# Designing a helical minibinder against ribosomal protein bL9

The surface that the binder covered on bL9, a protein of the large ribosomal subunit, was made of loops, short pieces of strand and one side of a helix. It offered a mixture of hydrophobic side chains, charged groups and backbone. The binder was a helical miniprotein of 71 residues.

Target sequence: MAKRVKVVLNETINKLGFTGDLVEVAPGYARNYLIPKGLGVVATPGILRQVEQRRLKELERLKAEKDAAEARKVALETIGRFVIKKQVGEAEAIFGTVTTQEVADAVEAATNQSLDRRGISLPDIHKTGFYQAQIKLHPEVIATVEVQVAPL

Starting binder: SRFRREMTRFFRRFLSPPLFAEFRRRLDSADPDRYRKLKGFLAAAYRVLYVRLSLADAAEFRRFYFALDDQ

Nothing here was measured at the bench: the structures and the changes in binding all came from computational prediction. At each step a script made one or two changes to the parent, meaning the best design up to that point, and the variant was compared with it. Every change below refers to a binder position.

## The binder's second, third and fourth helices

Step 1 combined L19Q in helix 2 with F66H in helix 4. The starting design had no reliable position on the target, so neither old residue could be assigned a partner. Computed binding went down, and the changes were dropped. The variant could not be placed reliably either. Both changes made a hydrophobic side chain more polar, but their effects could not be separated.

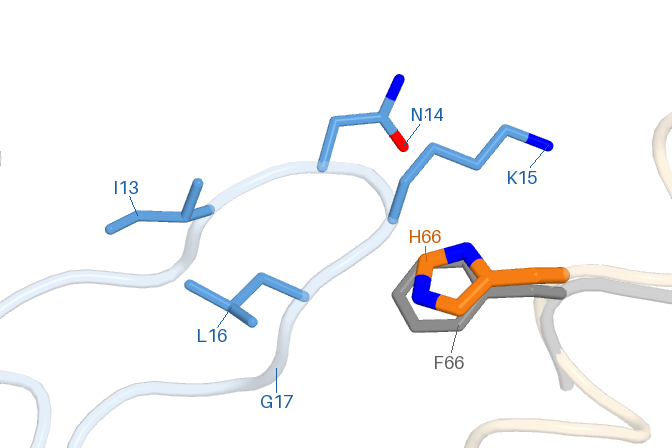
F66H beside target residues I13 to G17, with the old side chain in gray, the new one in orange and the target's residues in blue. Dashes in these pictures mark polar contacts in a single prediction; the description keeps to bonds found in a majority of the models.

Step 2 made F66N alone, replacing the aromatic ring, whose contacts were unknown, with a small amide. This variant was predicted to bind worse. Its placement remained uncertain, but the single change suggested that the size or hydrophobicity of phenylalanine was useful there.

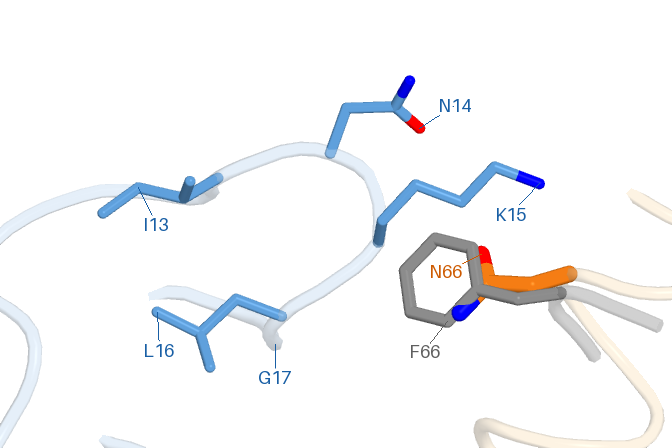
F66N with the target's I13, N14, K15, L16 and G17.

In step 3, V51L and R52V enlarged one side chain and removed a positive charge at the end of helix 3. Neither old residue had a defined contact. Computed binding stayed about level, so the parent was kept. No dependable pose emerged to show what the new side chains did.

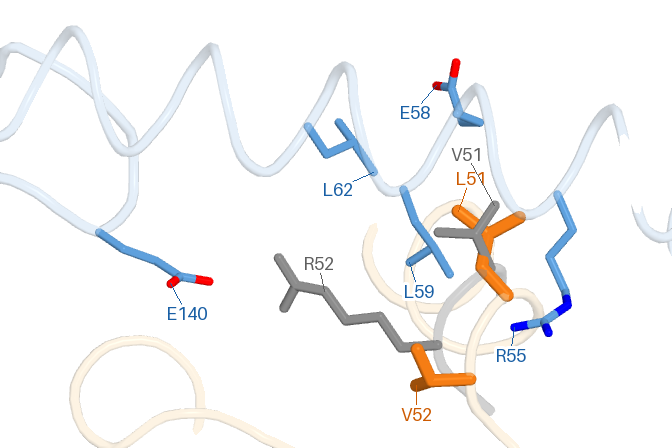
V51L and R52V with the target's R55, E58, L59, L62 and E140.

Step 4 paired V51E with F66T, putting an acid and a small polar residue at hydrophobic positions that still had no known partners. Computed binding fell. The complex was again poorly defined, and either change could have been responsible.

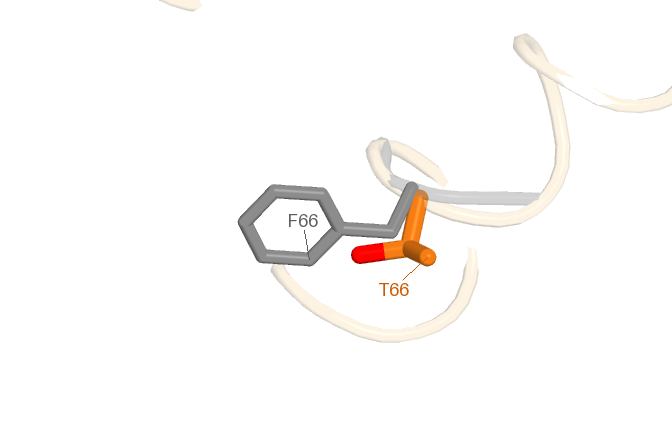
F66T, with the old binder laid onto the new pose and no target residue near enough to be drawn.

Step 5 replaced two tyrosines of unknown role, with Y50R in helix 3 and Y65I in helix 4. The prediction hardly moved, and neither change was retained. With the binder still unplaced, two neutral changes could not be told apart from a gain and a loss that cancelled.

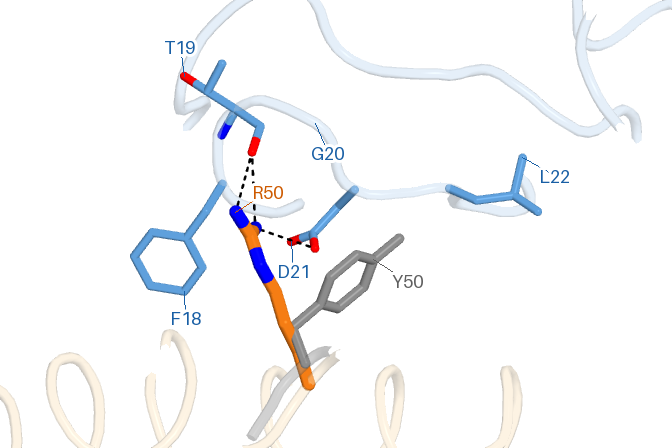
Y50R with the target's F18, T19, G20, D21 and L22.

Step 6 joined S16V, in the loop before helix 2, to F66G. As before, the parent offered no trustworthy contacts for either position. The pair was predicted to bind worse and gave no settled pose. Glycine removes the side chain and tends to destabilize a helix, which may have mattered, though the valine could also have contributed.

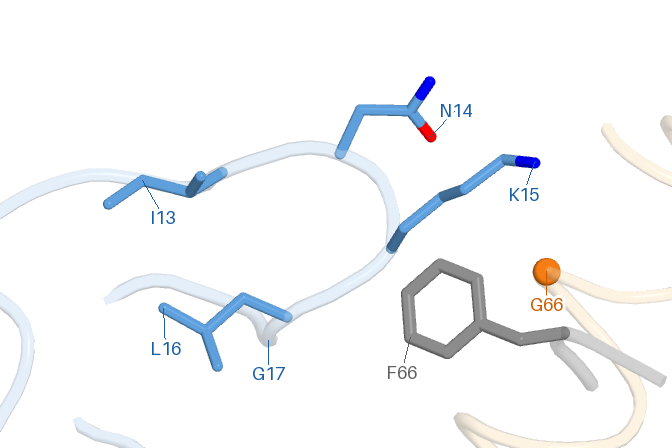
F66G with target residues I13 to G17.

Step 7 tested V51E by itself, with the valine's surroundings still undefined. Computed binding went down. There were no reliable contacts to explain the drop, but it showed that glutamate here was unfavorable in the prediction even with the binder's F66 intact.

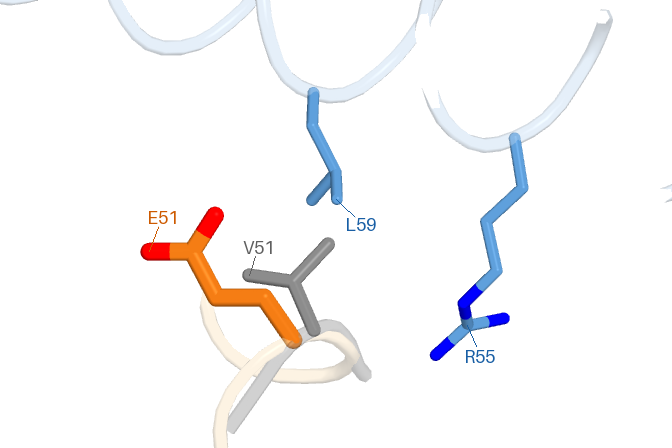
V51E near the target's R55 and L59, with the old binder laid onto the new pose.

Step 8 changed neighboring residues in helix 3, with Y50K and V51P. Neither the tyrosine nor the valine had an established partner. Computed binding went up, and this variant became the parent. It also took a definite position on the target. The binder's K50 formed a salt bridge with the target's D21 and a hydrogen bond to the backbone of G20. The binder's P51 rested against E58, L59 and L62 on the target helix, while its backbone hydrogen-bonded to the target's R55.

The lysine plausibly supplied a charge complementary to the aspartate, and the proline a compact, rigid surface for the leucines. That setting would also suit glutamate poorly, since the target's E58 lay alongside. Because the changes arrived together, neither could take the credit alone.

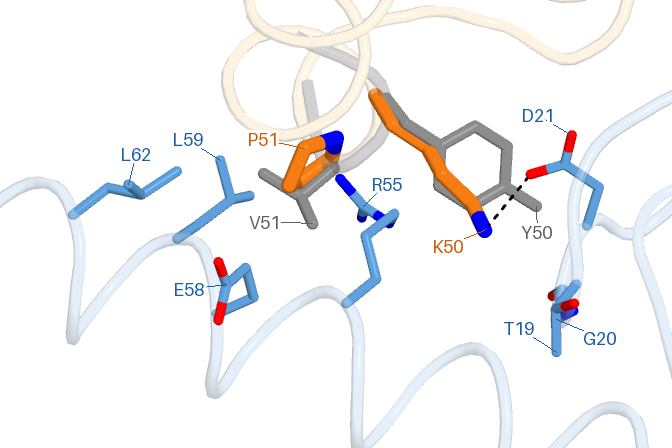
Y50K and V51P with the target's T19, G20, D21, R55, E58, L59 and L62.

## Around the target's P139 and E140

Step 9 introduced S16L and R52L. In the parent, the binder's S16 lay against the target's E140, and its R52 formed a salt bridge with the same glutamate. Computed binding dropped sharply, and the changes were discarded. The variant no longer had a reliable pose. Replacing polar partners of a carboxylate with leucines was a likely cause, although the share of each was unknown. Removing R52 had made little difference in step 3, but that parent had no defined interface to lose.

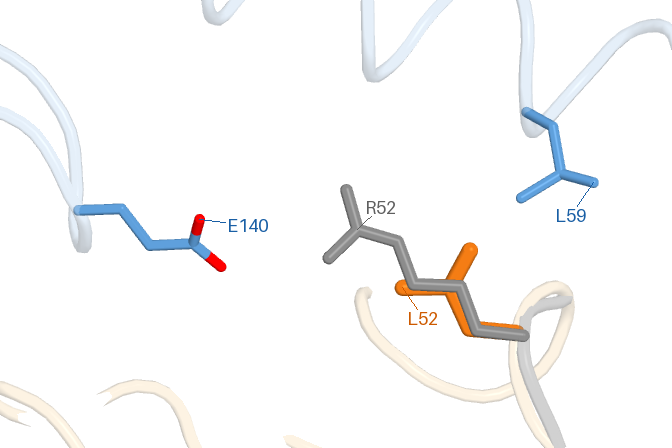
R52L near the target's L59 and E140, with the variant laid onto the earlier design's pose.

Step 10 made V48L in helix 3, where the valine had only grazed the target's L62. The variant was predicted to bind far better and became the parent. The leucine reached the target's P139, and contacts appeared elsewhere too: the binder's S16 gained a hydrogen bond to the target's E140, and the binder's P18 and L19 settled against that glutamate. The longer side chain probably filled a gap beside the target proline, letting the start of helix 2 sit more closely on this loop.

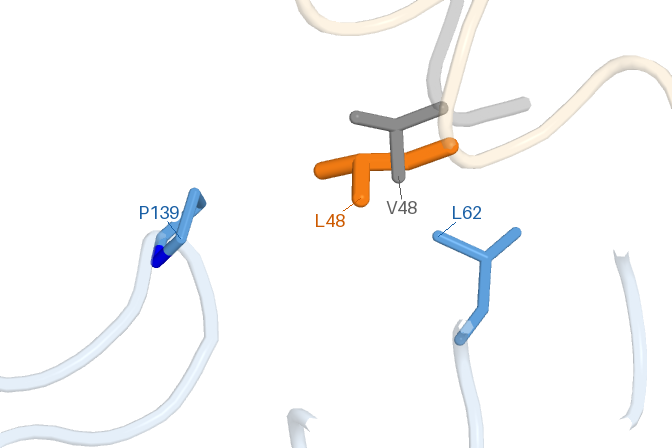
V48L with the target's L62 and P139.

## The target's loop around F18

Step 11 combined F14N in helix 1 with A43L in helix 3. Neither old residue had made a consistent contact with the target. Computed binding rose, and both changes were carried forward. The binder's N14 still had no steady partner, whereas L43 lay against the target's F18. The binder's R62 and F66 also gained contact with that ring, and its L48 with the target's E140. Leucine may have helped complete a hydrophobic cradle for the phenylalanine, but no variant separated it from an indirect effect of F14N.

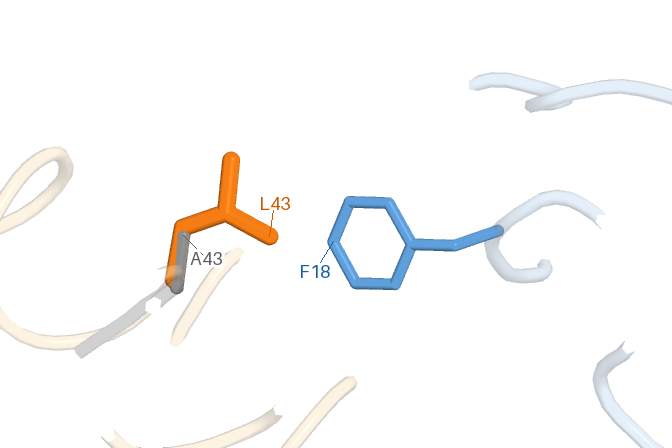
A43L beside the target's F18.

Step 12 made R62W in helix 4. The arginine had hydrogen-bonded to the backbone of the target's L16, lain against F18 and formed a salt bridge with D21. Computed binding went down steeply, so arginine stayed. The tryptophan variant lost its defined placement. Tryptophan offers ample hydrophobic surface, but it has no positive charge and a very different shape, and it probably could not replace the arginine's combination of packing and polar bonds.

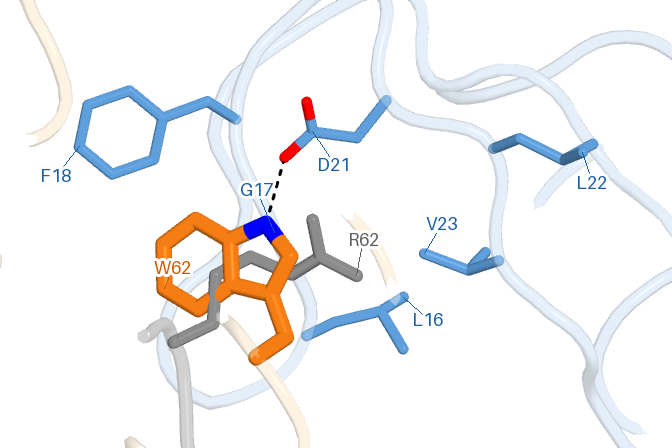
R62W with the target's L16, G17, F18, D21, L22 and V23.

Step 13 made Y65L and F66L. The binder's Y65 had touched the target's F18, while its F66 had stretched along the target loop from N14 to F18 and made a backbone hydrogen bond to K15. This variant was predicted to bind far worse and was set aside. The new L65 still reached the target's F18, but L66 kept contact only with K15, and the binder's K50 no longer packed against the target's D21. The pattern pointed to position 66, where a broad ring seemed to cover the loop better than leucine could. That agreed with the earlier F66N result, though Y65L may have added to the loss.

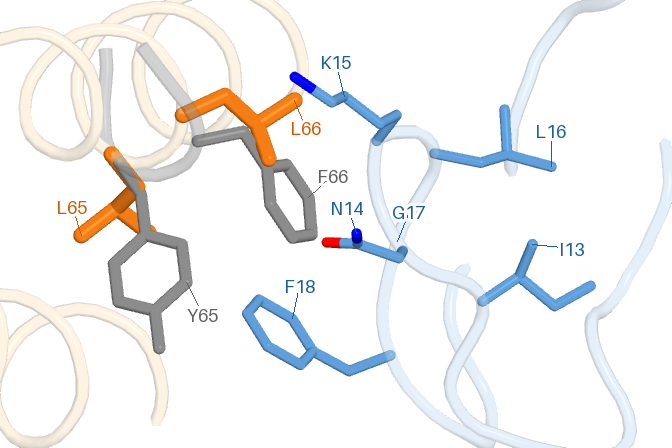
Y65L and F66L with target residues I13 to F18.

## The target strand from G20 to E24

Step 14 paired A30G, in a binder loop with no lasting target contact, with L55F in helix 4, where the leucine had rested on the target's L22 and E24. Computed binding was essentially unchanged, and the parent stood. The binder's G30 made no steady contact either, while F55 kept the old partners and also touched the target's V23. The strand apparently had room for a larger side chain, but the added contact brought no evident gain in this pairing.

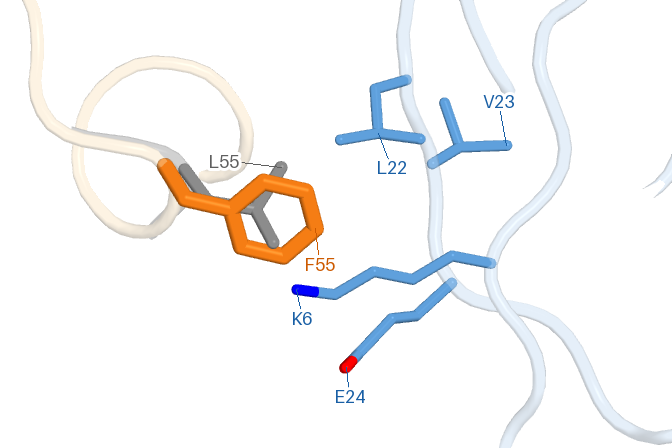
L55F with the target's K6, L22, V23 and E24.

Step 15 was K50R. The lysine had been paired with the target's D21 and hydrogen-bonded to the backbone of G20. The variant was predicted to bind about as well as the parent, and lysine was retained. Arginine preserved the salt bridge and moved the hydrogen bond to the backbone of the target's T19, suggesting that either long, positive side chain could serve. Arginine had not established a pose in step 5, but there it came with Y65I and without P51 or the later changes.

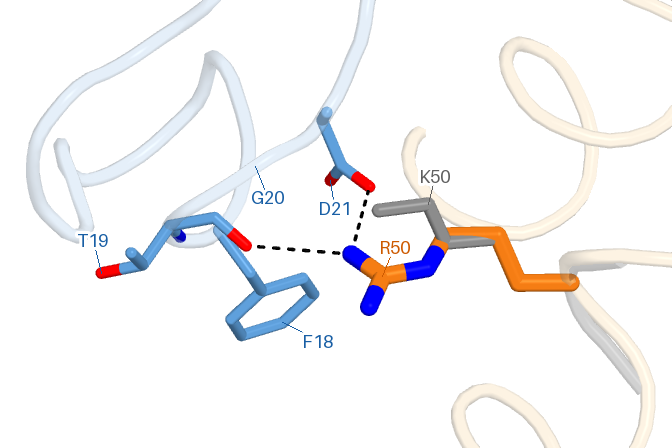
K50R with the target's F18, T19, G20 and D21.

## Side chains facing the target's loops

Step 16 made L19E in helix 2, at a leucine that had lain against the target's P139 and E140. Computed binding went down, and the change was rejected. The new glutamate found no stable partner. The binder's S16 also lost its hydrogen bond to the target's E140, and the binder's P18 and L48 lost their contact with it. Removing hydrophobic surface while bringing an acid toward another acid probably loosened the whole patch.

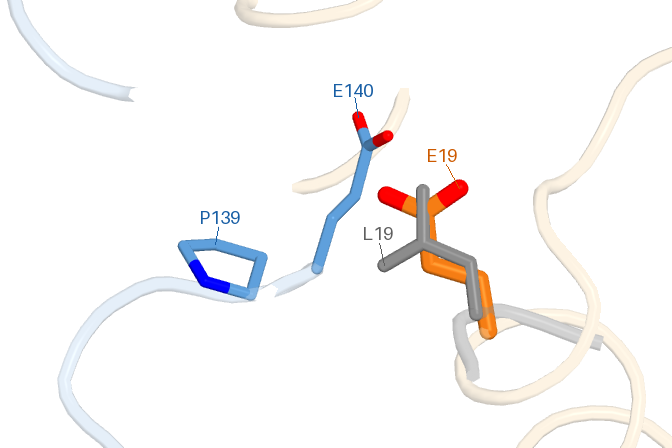
L19E with the target's P139 and E140.

Step 17 introduced L43K and L49E in helix 3. The binder's L43 had packed against the target's F18, and its L49 had just brushed E140. Together the changes were predicted to weaken binding, and neither was kept. The new K43 still touched the target's F18, while E49 placed a negative charge near E140. The binder's R52 lost its salt bridge to that glutamate, its L19 left the target's P139, and its F66 left F18. Repulsion would fit the previous step, but lysine may also have been a poorer neighbor for the aromatic ring.

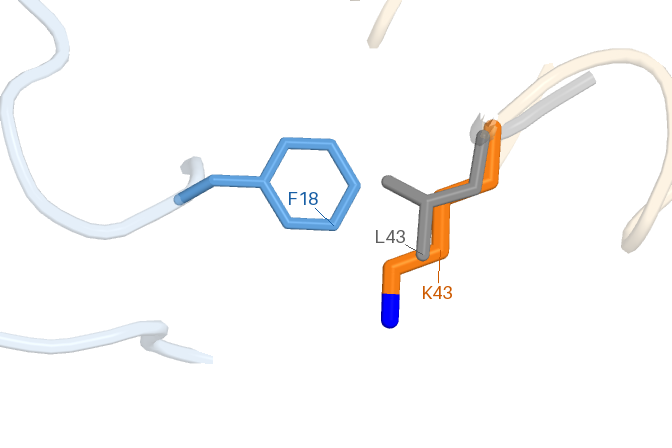
L43K beside the target's F18.

Step 18 made D70E near the end of helix 4, where the aspartate had formed a salt bridge with the target's K15. Computed binding held roughly steady, and the parent remained. Glutamate kept the bridge, although the binder's L48 lost contact with the target's P139 and its F66 lost the backbone hydrogen bond to K15. Either acid seemed able to reach the flexible lysine; why the distant contact changed was unclear.

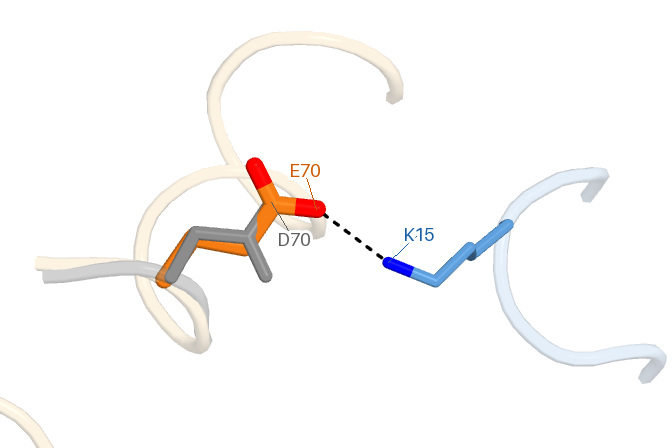
D70E with the target's K15.

## The whole interface

The best design was the one produced in step 11, carrying F14N, A43L, V48L, Y50K and V51P. It was predicted to bind far better than the starting design, and its modelled interface was well defined.

Final binder: SRFRREMTRFFRRNLSPPLFAEFRRRLDSADPDRYRKLKGFLLAAYRLLKPRLSLADAAEFRRFYFALDDQ

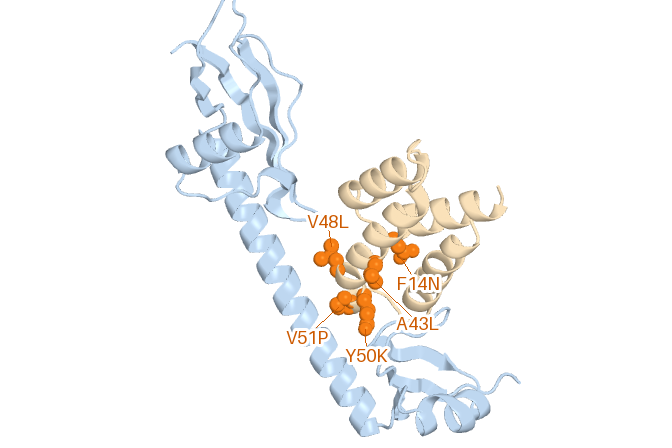
The final complex, with the target in pale blue, the binder in pale orange and the side chains that differ from the start as orange spheres.

Around the target's F18 loop, the predictions favored hydrophobic and aromatic cover, supplied by the binder's L43, Y46, Y65 and F66. Every variant that replaced F66 had lower computed binding. Beside this patch, the target's D21 was met by positive side chains: arginine at binder position 62, and lysine or arginine at 50. The binder's Y46 also hydrogen-bonded to that aspartate, though it was never varied. At the loop's edge, either aspartate or glutamate at binder position 70 paired with the target's K15.

Around the target's P139 and E140, the predictions favored leucines at binder positions 48 and 19, with S16 and R52 as polar partners for the glutamate. V48L was the clearest gain from a single change. The binder's P51 sat against the target helix, while position 55 appeared to accept leucine or phenylalanine over the target strand.

The predictions argued against acids near the target's E140 or at binder position 51, against smaller or more polar residues at 66, and against trading the polar partners of the target's D21 and E140 for hydrophobic bulk.